Side-chain substitutions in a nanobody against a Leptolyngbyaceae carrier domain-containing protein

This site mixes exposed leucine, proline and phenylalanine side chains with many acidic ones. A binder must cover the nonpolar surface without stranding nearby charges away from water. All structures and binding effects described here are computed, not measured.

Target sequence: MWRELNNVVLNVRTYADLSPDLSVRRRIHQDWRLRPARNSEDWYRSFWQPLAISQDLSAFIYQQMESYSGLPFAKVTPRDRLTEDLQLPLVCWFDWECNLCDDFRDRFGIEISDRLDVGMLHTVRDLVIFLNQQLLSVNC

Starting nanobody: QVQLQESGGGLVQAGGSLRLSCAVSGITVSTSWVYWYRQAPGKQRELVAIITNGGTTLYADSAKGRFTISRDNTKNTVYLQMDNLKPEDTAVYYCNAKIRLKYYWGQGTQVTVSS

Numbering runs sequentially along each chain, not by an antibody scheme. Initially, the binder's CDR1, CDR2 and framework L47 cover the target's helical patch around T83, P89 and L90. CDR3 spans target F94, E97 and the loop from S113 to D117, while other framework residues meet target L18, S19, S23 and R27. Each candidate alters the binder and is compared with the parent sequence, the best design up to that point.

With R100→T in CDR3, predicted affinity falls. Arginine hydrogen-bonds to the target's D114 backbone and lies against D117, whereas threonine only grazes L116 and D117. Binder Y103 also loses its hydrogen bond to the target's F94 backbone. A long, positive side chain probably suits this acidic loop better.

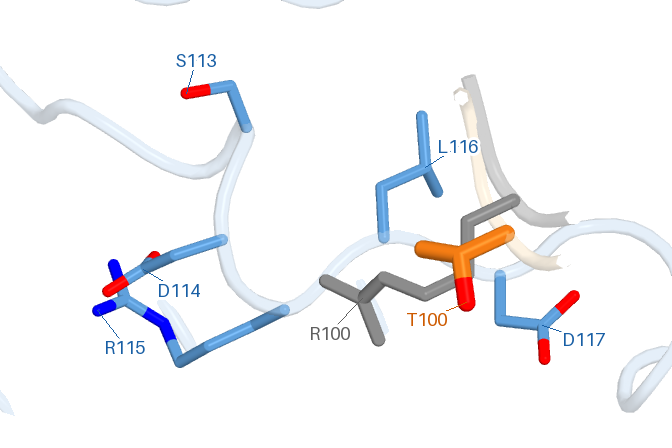
R100→T beside target S113 to D117, with the old side chain gray, the new one orange and target residues blue. In every panel, a dashed line is a polar contact in that particular model; the text follows the consensus of the predictions, so the two can differ.

Y59→S in CDR2 leaves predicted binding essentially unchanged. Either residue merely brushes target L90, so the ring appears to contribute little. The parent sequence stays.

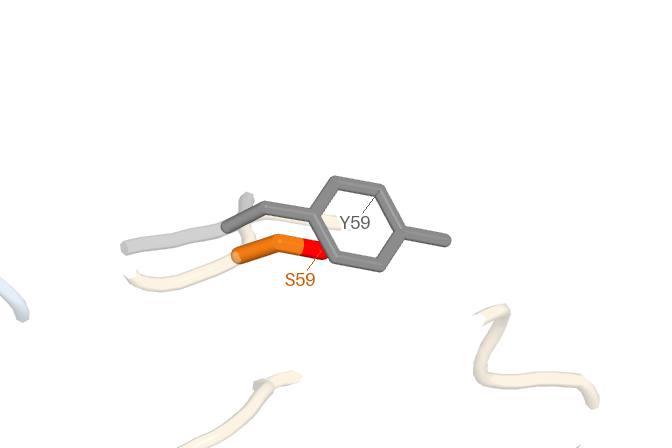
Y59→S, with no target residue near enough to be drawn.

After T52→L, also in CDR2, predicted affinity is lower. Leucine rests against target T83, which threonine hardly reaches, and binder N53 gains a hydrogen bond to the target's G119 backbone. However, binder L58 loses target T83 and Q87, suggesting that the added bulk disturbs a neighbor.

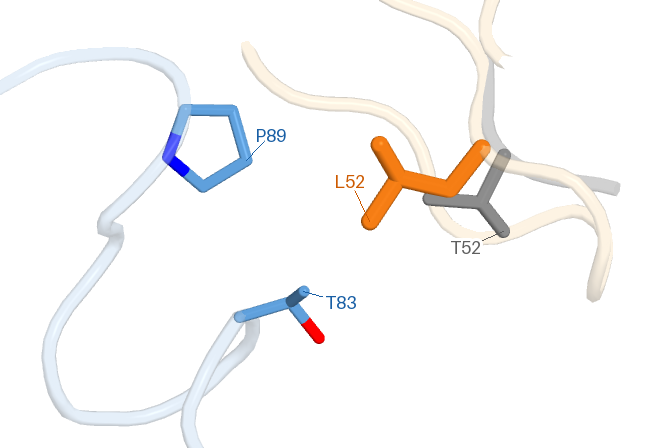
T52→L with target T83 and P89.

L101→S in CDR3 sharply reduces predicted binding. Leucine nestles against target E97, C98 and S113; with serine, the complex cannot be modelled reliably. A small hydroxyl side chain presumably leaves that space unfilled.

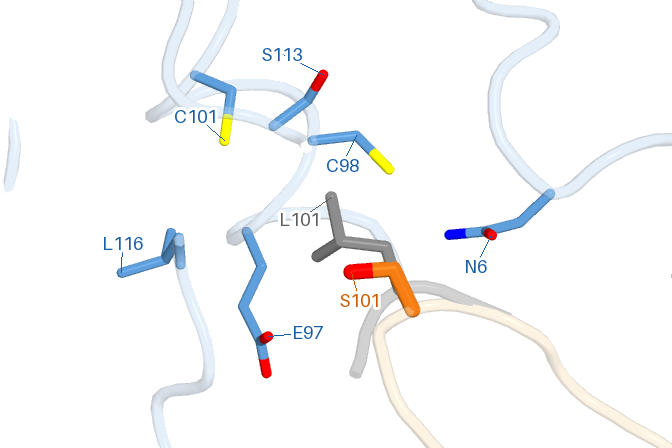
L101→S among target residues including E97, C98 and S113.

The next candidate pairs Y35→W in CDR1 with T52→H, and predicted affinity falls steeply. The original residues make only marginal contact with target P89 and T83, respectively, and no dependable binding geometry emerges for the pair. Both replacements are larger, so crowding is plausible, but neither can be blamed individually.

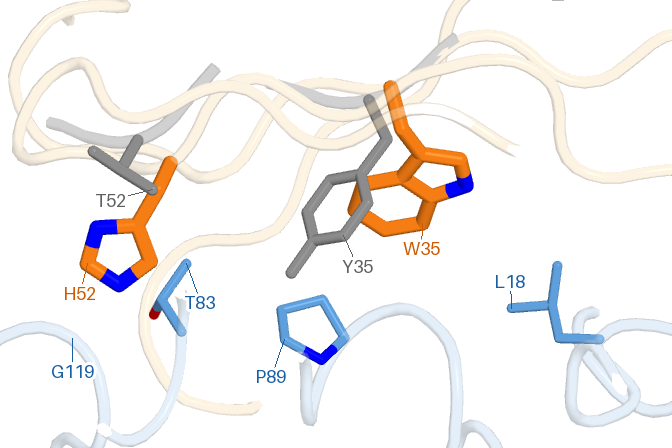
Y35→W and T52→H with target L18, T83, P89 and G119.

When W33→N in CDR1 accompanies N53→S in CDR2, predicted affinity decreases. Tryptophan covers target T83, P89 and G119, while asparagine only skims D117 and G119; position 53 remains peripheral. The binder shifts, losing the I50 contact with target L90 and the hydrogen bonds from D61 to target S23 and R100 to target D114. Removing the ring is a likely cause, though it is not isolated.

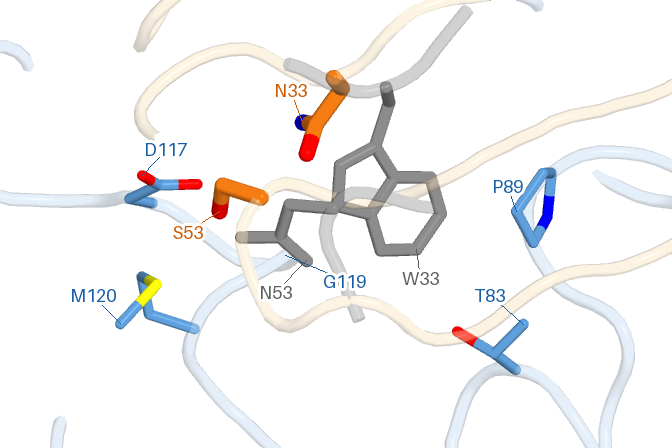
W33→N and N53→S near target T83, P89, D117, G119 and M120.

For I50→Y in CDR2, predicted affinity is much lower. Isoleucine sits against target P89 and L90, and the tyrosine variant cannot be placed with confidence. A rigid ring may be too large for this space.

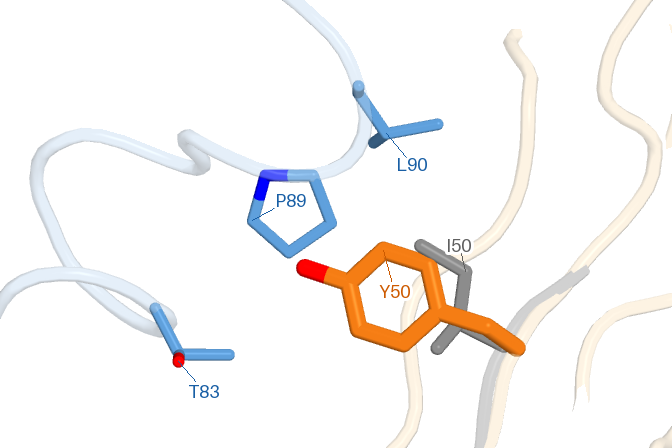
I50→Y laid onto the earlier design's pose, with target T83, P89 and L90.

With W33→F, predicted affinity rises. Phenylalanine gives up target T83 but keeps P89 and G119, and binder N53 gains a hydrogen bond to the G119 backbone. The smaller ring seems to preserve nonpolar cover for the proline while letting N53 settle. This candidate becomes the parent sequence.

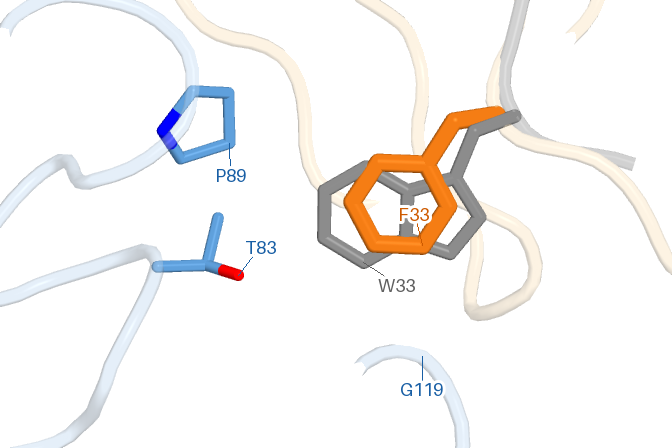
W33→F with target T83, P89 and G119.

Combining T56→V in CDR2 with Y103→R in CDR3 improves predicted binding. Valine forfeits threonine's hydrogen bond to target E84 but contacts both T83 and E84. Arginine stays against target F94, without tyrosine's V8 contact or, in this model, its hydrogen bond to the F94 backbone. Nonpolar contact at 56 or positive charge near an acidic surface could explain the gain. Both substitutions are carried forward.

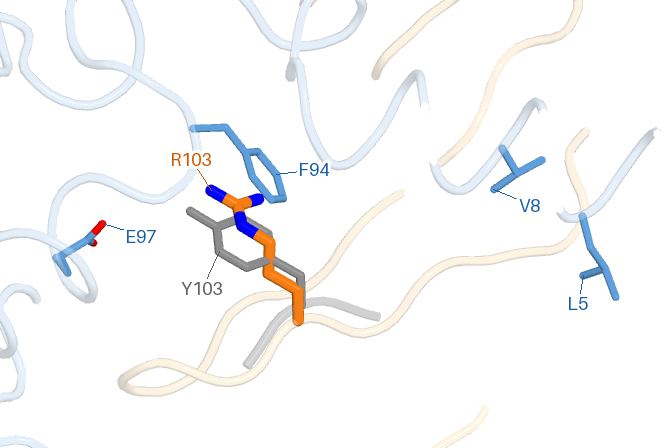
Y103→R with target L5, V8, F94 and E97.

R100→I is inferior by the score. Isoleucine retains contact with target D117 but cannot hydrogen-bond to the D114 backbone. As with threonine, the loss of reach and positive charge probably matters.

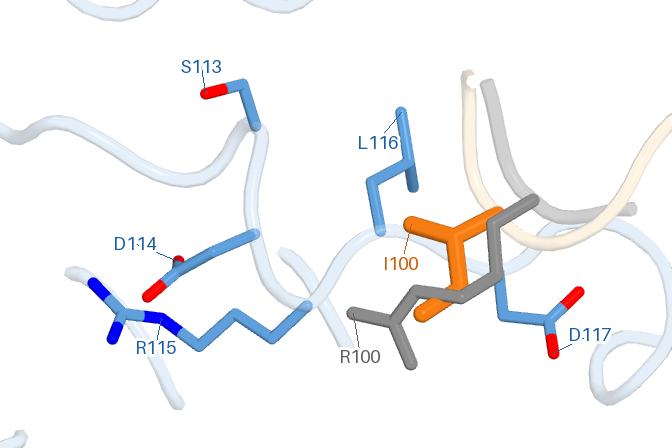
R100→I beside target S113 to D117.

Together, T52→V and L101→R lower predicted affinity greatly. Valine makes fuller contact with target T83. Arginine keeps target E97 and S113 and adds a hydrogen bond to the S113 backbone, but loses C98. The earlier serine result suggests that losing leucine is costly, although valine may share responsibility.

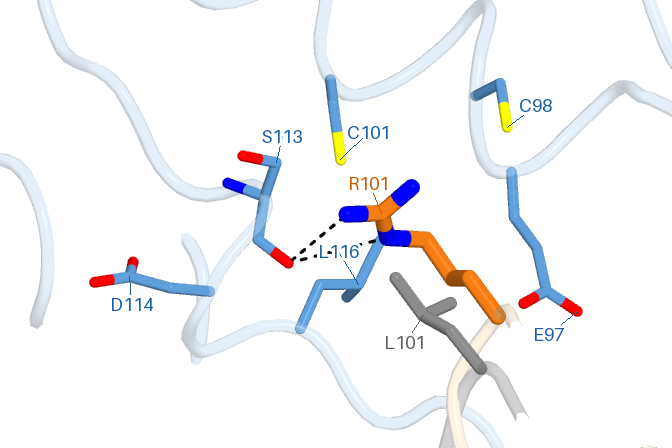
L101→R with target residues including E97, C98 and S113.

Predicted binding is about the same with T52→D. Aspartate forms a hydrogen bond to target T83, and binder N53 moves against target G119. The cost of partly burying a carboxylate may offset these gains, and the parent sequence keeps threonine.

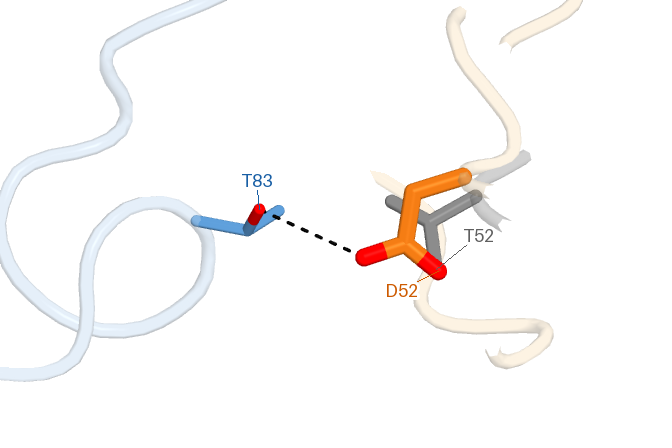
T52→D with target T83.

On introducing I50→W, predicted affinity decreases drastically. No credible arrangement replaces the one in which isoleucine meets target P89 and L90. Like tyrosine, tryptophan probably exceeds the room available.

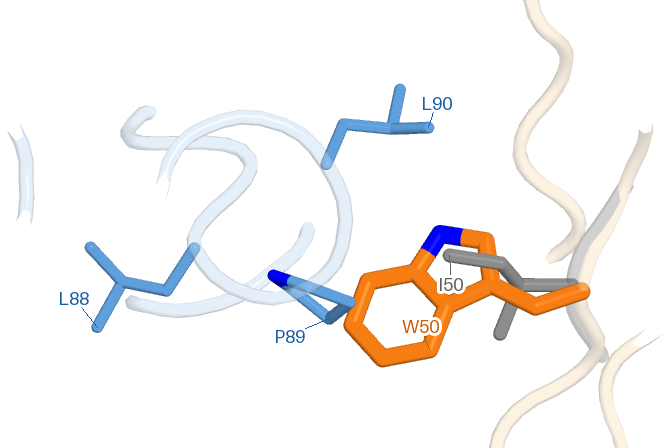
I50→W laid onto the earlier design's pose, with target L88, P89 and L90.

R103→S yields no appreciable change in predicted binding and is not adopted. Serine still touches target F94, and binder K98 gains a hydrogen bond to that residue's backbone. Arginine thus seems dispensable, which hints, without proving, that V56 supplies the earlier paired gain.

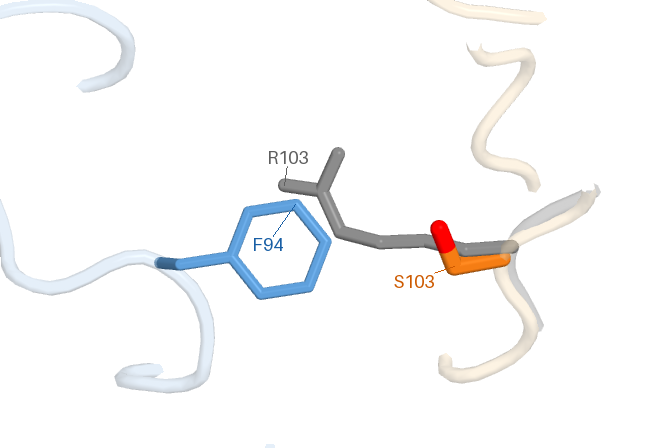
R103→S with target F94.

With I50→V, predicted affinity increases. Valine, one carbon smaller, keeps target P89 and releases L90. Binder N53 gains contact with target G119, while framework Q44 loses target D17. Given the results for both aromatic replacements, relief of crowding is a reasonable inference. Valine enters the parent sequence.

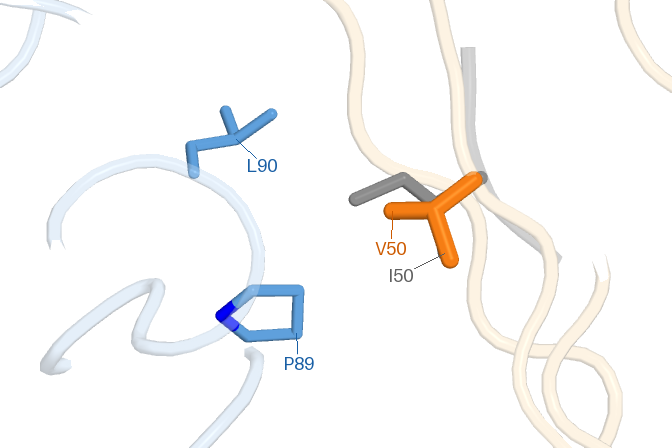
I50→V with target P89 and L90.

L58→T in CDR2 reduces predicted binding. Leucine spans target T83, Q87, P89 and L90; threonine keeps L90 and hydrogen-bonds to Q87 but abandons the rest. Binder F33 also loses target P89, and R103 loses a hydrogen bond that it makes to the target's F94 backbone in the parent model. The new polar contact apparently cannot replace broad nonpolar cover.

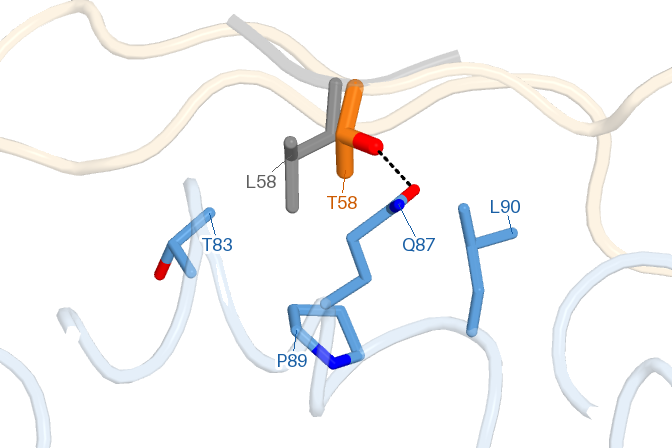
L58→T with target T83, Q87, P89 and L90.

The best design overall carries W33→F, I50→V, T56→V and Y103→R. Its interface is modelled with confidence, and its predicted affinity is much higher than that of the starting nanobody.

Final sequence: QVQLQESGGGLVQAGGSLRLSCAVSGITVSTSFVYWYRQAPGKQRELVAVITNGGVTLYADSAKGRFTISRDNTKNTVYLQMDNLKPEDTAVYYCNAKIRLKRYWGQGTQVTVSS

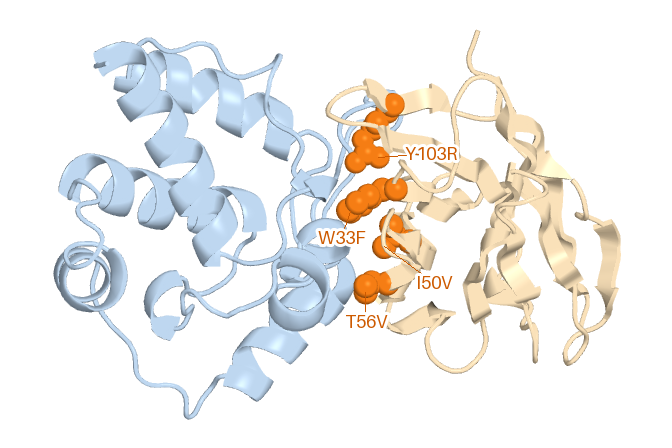
The final complex, with the target pale blue, the binder pale orange and side chains that differ from the start as orange spheres.

The predictions favor closely fitted nonpolar side chains over the target's T83, P89 and L90 patch: phenylalanine at binder position 33, valine at 50, leucine at 58 and probably valine at 56. Position 52 suits a small polar residue, and N53 supplies a hydrogen bond to the target's G119 backbone. In CDR3, they favor leucine at 101, against target E97 and S113, and arginine at 100, beside target D117, although its hydrogen bond to D114 is absent from the final model. Binder positions 59 and 103 tolerate serine.

The final model also has salt bridges from binder K98 to target E97 and binder D61 to target R27, with framework Y37, R45 and W105 covering target L18; these positions are untested. The predictions disfavor aromatic rings at binder position 50, leucine at 52, shorter neutral residues at 100, and polar replacements for the leucines at 58 and 101, even where these offer a new hydrogen bond.